Biochemist: The starting design is a nanobody against a 4Fe-4S ferredoxin from Acetobacterium, with each chain numbered sequentially.

Target: MAKQWYPVIDYGTCISCGSCTEKCTHGVYDKEKAPSALVVYPDGCVDHCHGCGNLCPSGSITYSGDDTDWVPPNR

Starting design: QVQLVESGGGLVQAGGSLRLSCAASGRPSDIDYDGWFRQAPGKERDIVAAIFISYDRTYYADSVKGRFTISRDNAKNTVYLQMNSLKPEDTAVYYCNAAYSDDDYYDYSMSWGQGTQVTVSS

A model of the two together, with the target as the first chain:
Amino acid sequence: MAKQWYPVIDYGTCISCGSCTEKCTHGVYDKEKAPSALVVYPDGCVDHCHGCGNLCPSGSITYSGDDTDWVPPNR
Amino acid sequence: QVQLVESGGGLVQAGGSLRLSCAASGRPSDIDYDGWFRQAPGKERDIVAAIFISYDRTYYADSVKGRFTISRDNAKNTVYLQMNSLKPEDTAVYYCNAAYSDDDYYDYSMSWGQGTQVTVSS
Repeated sequence: MAKQWYPVIDYGTCISCGSCTEKCTHGVYDKEKAPSALVVYPDGCVDHCHGCGNLCPSGSITYSGDDTDWVPPNR
Repeated sequence: QVQLVESGGGLVQAGGSLRLSCAASGRPSDIDYDGWFRQAPGKERDIVAAIFISYDRTYYADSVKGRFTISRDNAKNTVYLQMNSLKPEDTAVYYCNAAYSDDDYYDYSMSWGQGTQVTVSS
């Protein structure tokens, strides 16, 4: 069972702004699907990174395996 | 340190217009977006409009499309929300925010203004 850290997108609240895809430097999101937020390379995500979640204007990103008290800042 | 100051709220009759302003000081060079949010009593804070660093992208909530316009004046470091054809349903405290990097690619910060009350009477 993989316990890799990666973002999980709530498409019910996502506004398709493309910010997460434009800012991630680790190839986690498919840049060709922007502004849709499509995780294609979860293994690229840096362990315990909250960068894309902190940026998300609709608070639509959480993280698999997150055992911290972090919550999306815009909700 | 970024400081945001909203102004332009007030009481207006339905069908009227208001222009909200969000003046920024201490603005960092790497702003990711500027946004307007609102919170009505008993509701969650909702995004109203945003202008993203990719200059050709703006966002409007469905409830305000065609009535509200977000814009930015770079010379004044000010973001505006022009609100036309106001409805009682638009009554809320309106907040501006800016999302920016503080020179660390892993850290993004949000700055919020104090909020400005908009009240639309029928």

How does it sit?

Structural biologist: The binder's D30 and D32 form salt bridges with target K23, and its Y33 lies across target L55 and P57. CDR2 covers the target loop around I15 and C17, while Y108 in CDR3 rests against target K23, G51 and L55. Every structure and outcome here is a computed prediction, not a laboratory measurement.

Biochemist: The first mutant is Y to L at position 55 of the binder, a CDR2 tyrosine with no steady target contact. Should this swap be avoided?

Structural biologist: Not necessarily; it's predicted to be neutral. The leucine reaches target G18 and E22 without evident benefit, so the start remains the working design.

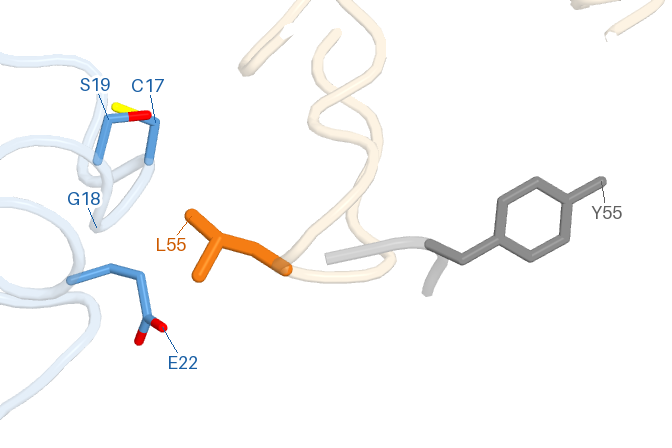
Binder Y55L near target G18 and E22, with the old side chain gray, the new one orange and target residues blue. In every panel, a dashed line is a polar contact in that particular model; only those that persist from model to model count as bonds in the text.

Biochemist: Take F to Y at position 52 with A to W at position 99. F52 packs against target I15, C17 and P57, while A99 in CDR3 just grazes target L55. Is this mutant a weaker or stronger partner?

Structural biologist: Weaker, the prediction suggests. No reliable pose emerges, and either enlarged side chain could be responsible.

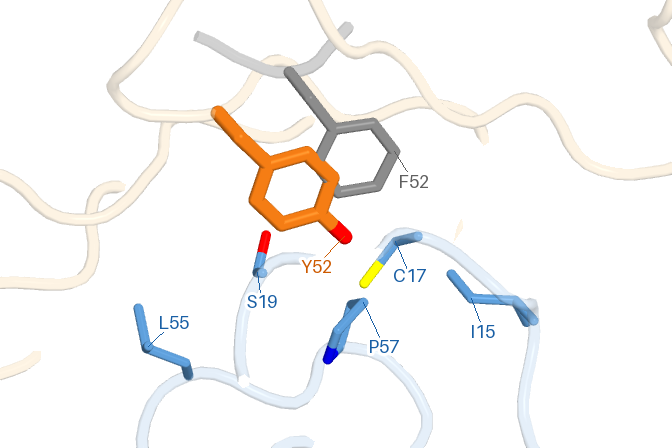
Binder F52Y with target I15, C17 and P57.

Biochemist: Does F to D at position 52, at that same patch, favor or disfavor binding?

Structural biologist: It disfavors predicted binding, and the placement is uncertain. A short, charged aspartate is probably a poor substitute for a ring against nonpolar side chains.

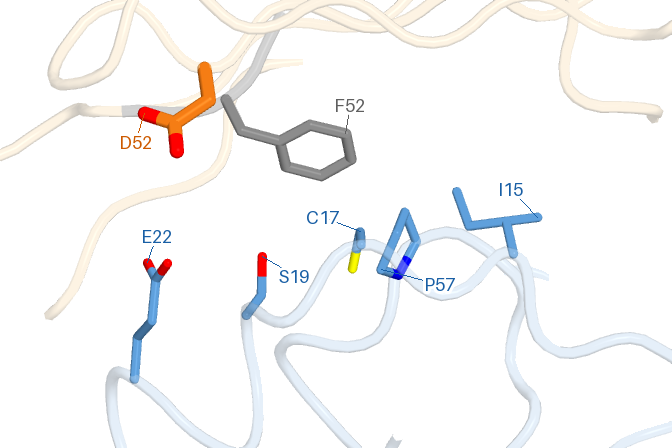
Binder F52D overlaid on the earlier pose, near target I15, C17 and P57.

Biochemist: Now Y to R at position 33 with M to T at position 110. Y33 hydrogen-bonds to the backbone of target L55 besides its packing; M110 in CDR3 brushes target N54, L55 and N74. Should we avoid the pair?

Structural biologist: Not necessarily; predicted binding is about the same, and the working design stands. R33 keeps the backbone bond and the contact with target P57, perhaps because its long stem partly replaces the ring. T110 meets target N54 and P73.

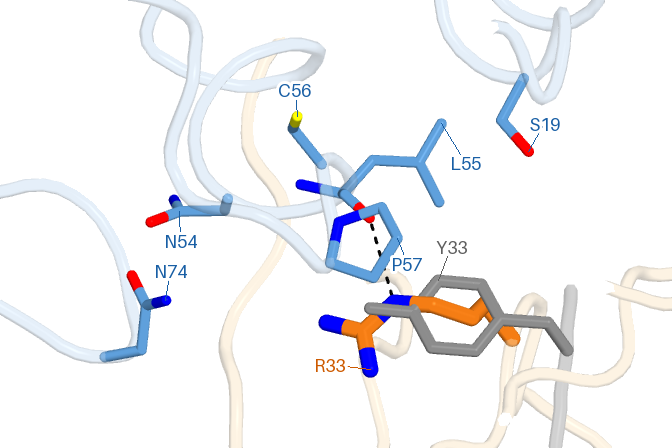
Binder Y33R with target L55 and P57.

Biochemist: Y59 in CDR2 leans on target I15. Does Y to L at position 59 make a weaker or stronger partner?

Structural biologist: Weaker, by the prediction, with no dependable pose. Leucine is hydrophobic too, but may lack the ring's reach or flat face.

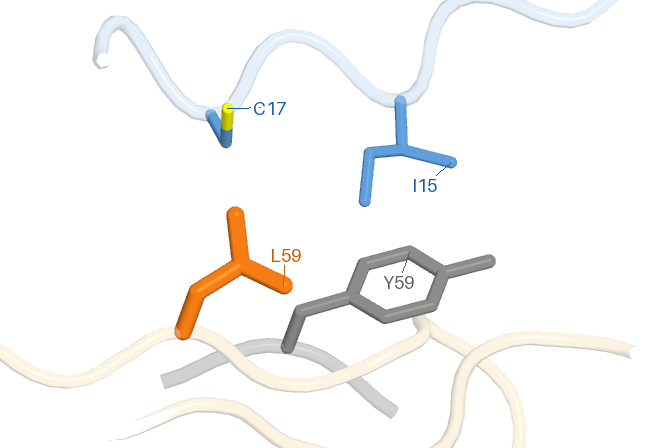
Binder Y59L with target I15 and C17.

Biochemist: Comment on R to S at position 57 with Y to F at position 59. R57 hydrogen-bonds to the backbone of target S16 and C17 and touches C17 and P35; Y59 has that I15 contact.

Structural biologist: The pair neither favors nor disfavors predicted binding, so it isn't kept. S57 makes no steady contact, while F59 still rests on target I15. The arginine and the tyrosine hydroxyl both look dispensable, although one swap could mask the other.

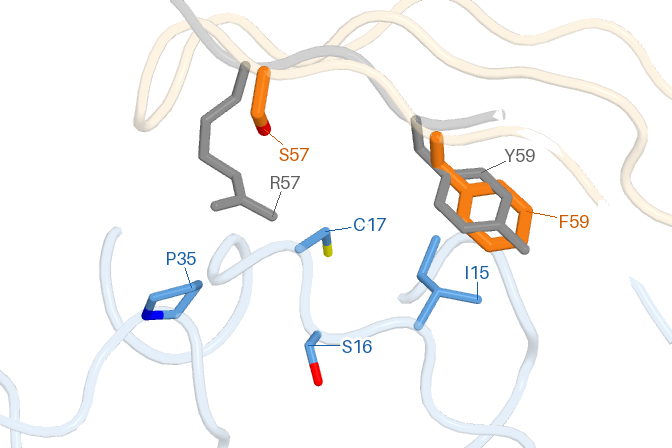
Binder R57S and Y59F with target I15, S16, C17 and P35.

Biochemist: Should F to Y at position 52 be avoided on its own, where the ring meets target I15, C17 and P57?

Structural biologist: Yes, predicted binding drops, and the pose is unresolved. The added hydroxyl alone is enough, possibly because this nonpolar patch offers it neither room nor a partner.

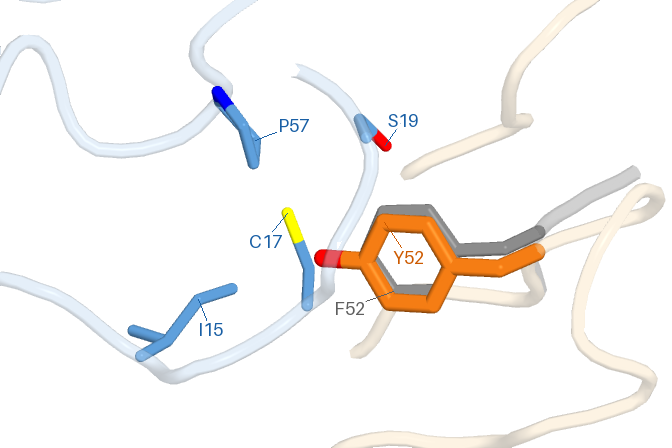
Binder F52Y with target I15, C17 and P57.

Biochemist: In CDR1, take D to E at position 32 with Y to W at position 33. D32 touches target K23 and L55, and Y33 covers target L55 and P57. Weaker or stronger?

Structural biologist: Stronger in the prediction, and this becomes the working design. E32 keeps the salt bridge to target K23, and W33 keeps the packing and backbone bond. Binder Y55 now touches target E22, and binder N97 hydrogen-bonds to target N74. A longer acid and a broader ring may fit better, but neither can take the credit alone.

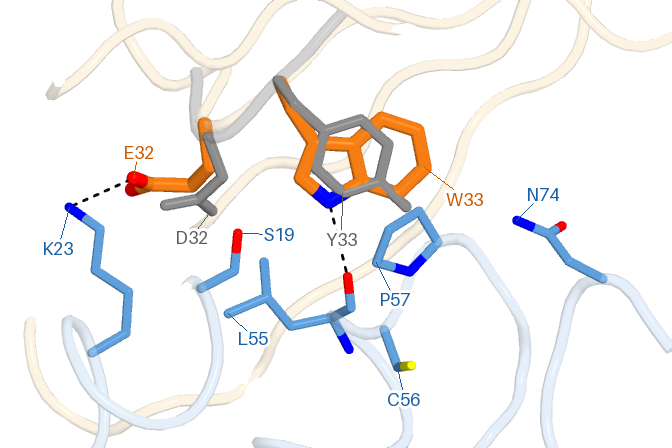
Binder D32E and Y33W with target K23, L55 and P57.

Biochemist: Does W to E at position 33, replacing that ring on target L55 and P57, favor or disfavor binding?

Structural biologist: It strongly disfavors predicted binding, leaving no trustworthy pose. Glutamate probably covers too little of that hydrophobic surface. Arginine was tolerated in a paired swap, so charge as such may not be the problem.

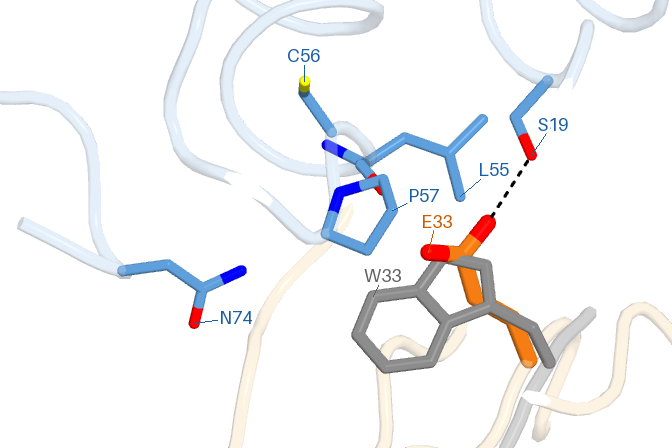
Binder W33E with target L55 and P57.

Biochemist: In the working design, Y106 in CDR3 touches target T25. Should Y to F at position 106 be avoided?

Structural biologist: Not necessarily; it's computed to be neutral, and isn't adopted. F106 settles against target K23, C24, C49, G51 and C52, so broader contact needn't mean a better design.

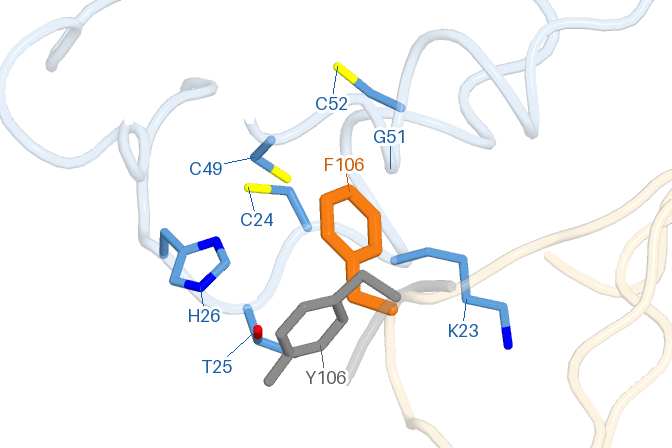
Binder Y106F with target K23, C24, T25, C49, G51 and C52.

Biochemist: And Y to T at position 106, replacing the same ring beside target T25: a weaker or stronger partner?

Structural biologist: Stronger, according to the prediction, so it is the new working design. T106 hardly reaches target G51, but its neighbor D107 gains a hydrogen bond to target N54. A smaller residue may let the loop settle more comfortably than either ring does.

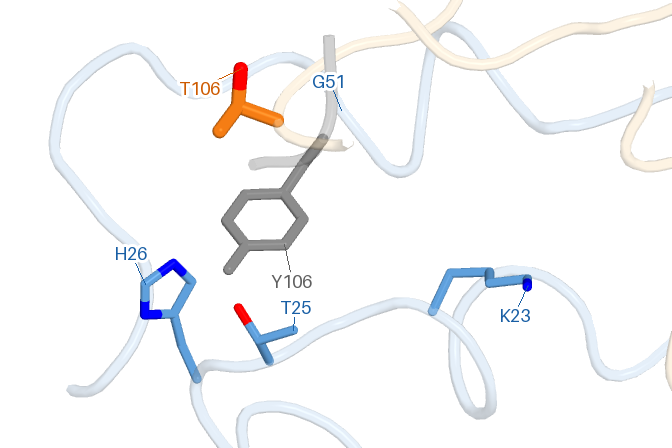
Binder Y106T with target T25 and G51.

Biochemist: Comment on A to V at position 99, where the alanine only skims target L55.

Structural biologist: It disfavors predicted binding. Valine does pack against that leucine, so the contacts don't explain the loss. The branched side chain might crowd its neighbors.

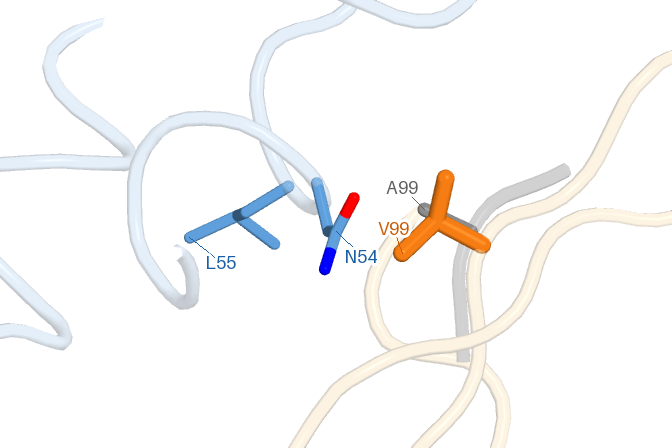
Binder A99V with target N54 and L55.

Biochemist: M110 now lies against target P73 and N74. Should M to V at position 110 be avoided?

Structural biologist: Yes, modeled binding falls. Valine keeps target P73 but loses N74. Reach may matter, though the similarly short threonine was tolerated alongside R33 in the starting design, so length is not a complete explanation.

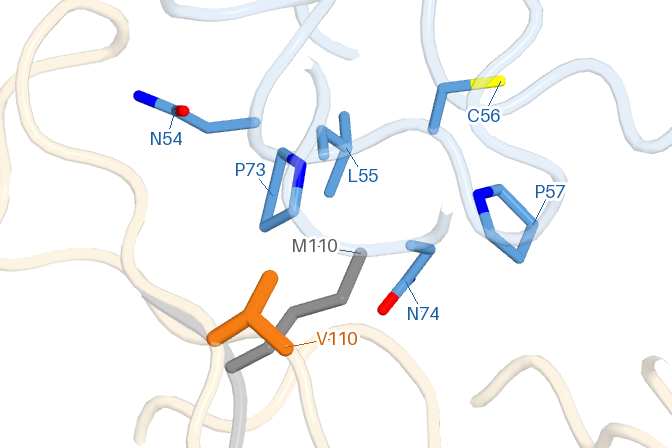
Binder M110V with target P73 and N74.

Biochemist: F52 currently sits on target C17 and P57. Is the mutant with F to P at position 52 weaker or stronger?

Structural biologist: Far weaker, the prediction indicates, and it has no convincing pose. Proline removes the aromatic face and may distort the start of CDR2.

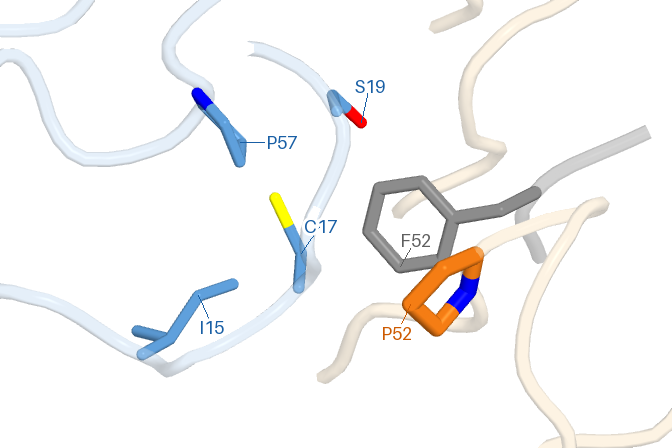
Binder F52P with target C17 and P57.

Biochemist: Y108 spans target K23, G51, N54 and L55. Does Y to T at position 108 favor or disfavor binding?

Structural biologist: It disfavors predicted binding. Threonine reaches only target N54 and L55. Binder D107 also loses its bond to target N54, and binder M110 its contact with target N74, suggesting that the ring steadies this stretch of CDR3.

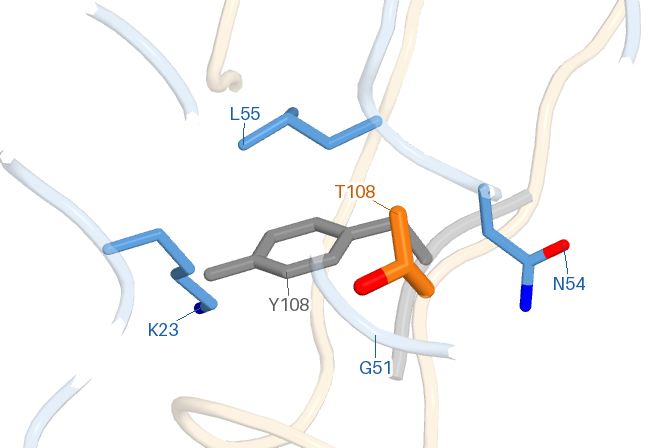
Binder Y108T with target K23, G51, N54 and L55.

Biochemist: Take R to Y at position 57 with Y to A at position 108. R57 bonds to the backbone of target C17 and touches P35, while Y108 has that broad footprint. Should these be avoided?

Structural biologist: Yes, predicted binding drops sharply. The pose shifts: Y57 touches target C17, A108 has no steady contact, and binder D107 and M110 lose their partners. Given the threonine result, losing Y108 probably contributes, but the swaps can't be separated.

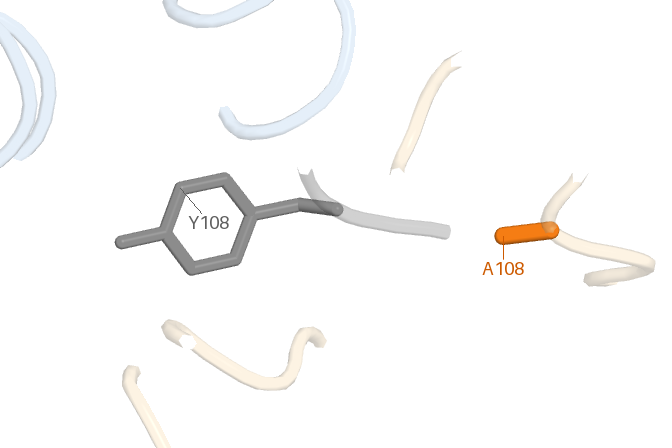
Binder Y108A, with the old binder overlaid on the new pose and no target residue close enough to draw.

Biochemist: Back to Y to L at position 55 of the binder, where the tyrosine now touches target E22. Weaker or stronger?

Structural biologist: Much stronger in the prediction, and it is carried forward. Leucine packs against target S19 and E22, while binder Y108 loses contact with target K23. The compact side chain may fit this helix better. The same swap was neutral at the start, so its value apparently depends on the intervening changes.

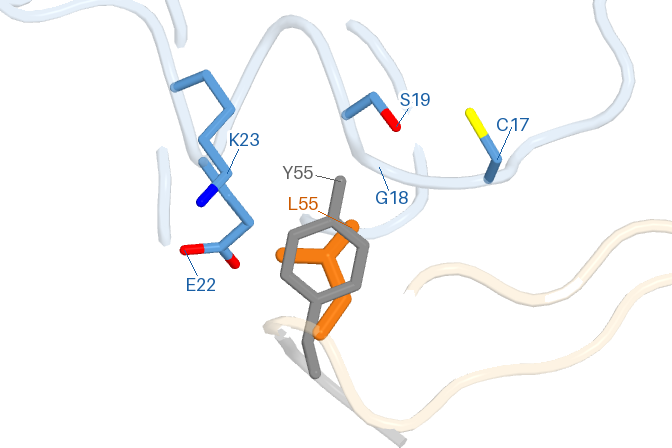
Binder Y55L with target S19 and E22.

Biochemist: Which design is best overall?

Structural biologist: That one, combining D32E, Y33W, Y55L and Y106T. Its predicted binding is far better than the start's, though confidence in the interface is only moderate.

Final design: QVQLVESGGGLVQAGGSLRLSCAASGRPSDIEWDGWFRQAPGKERDIVAAIFISLDRTYYADSVKGRFTISRDNAKNTVYLQMNSLKPEDTAVYYCNAAYSDDDYTDYSMSWGQGTQVTVSS

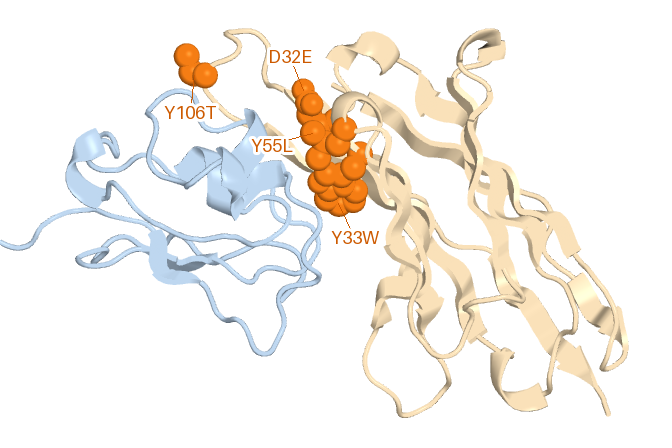
The final complex, with the target pale blue, the binder pale orange and side chains that differ from the start as orange spheres.

Biochemist: What does this target want from a binder?

Structural biologist: The predictions favor hydrophobic cover for the target's I15, C17, L55 and P57. On the binder, that means phenylalanine at 52, an aromatic ring at 59, tyrosine at 108, and a large residue at 33 that can hydrogen-bond to the target backbone. Tryptophan serves there, paired with glutamate at 32 facing target K23.

In that setting, they also favor alanine at binder position 99, threonine at 106, methionine at 110 against target P73 and N74, and leucine at 55 against target S19 and E22. The binder's S54, N97 and D107 add hydrogen bonds to target K23, N74 and N54, respectively.

They disfavor tyrosine, aspartate or proline at binder position 52, glutamate at 33, leucine at 59, valine at 99 or 110, and small residues at 108.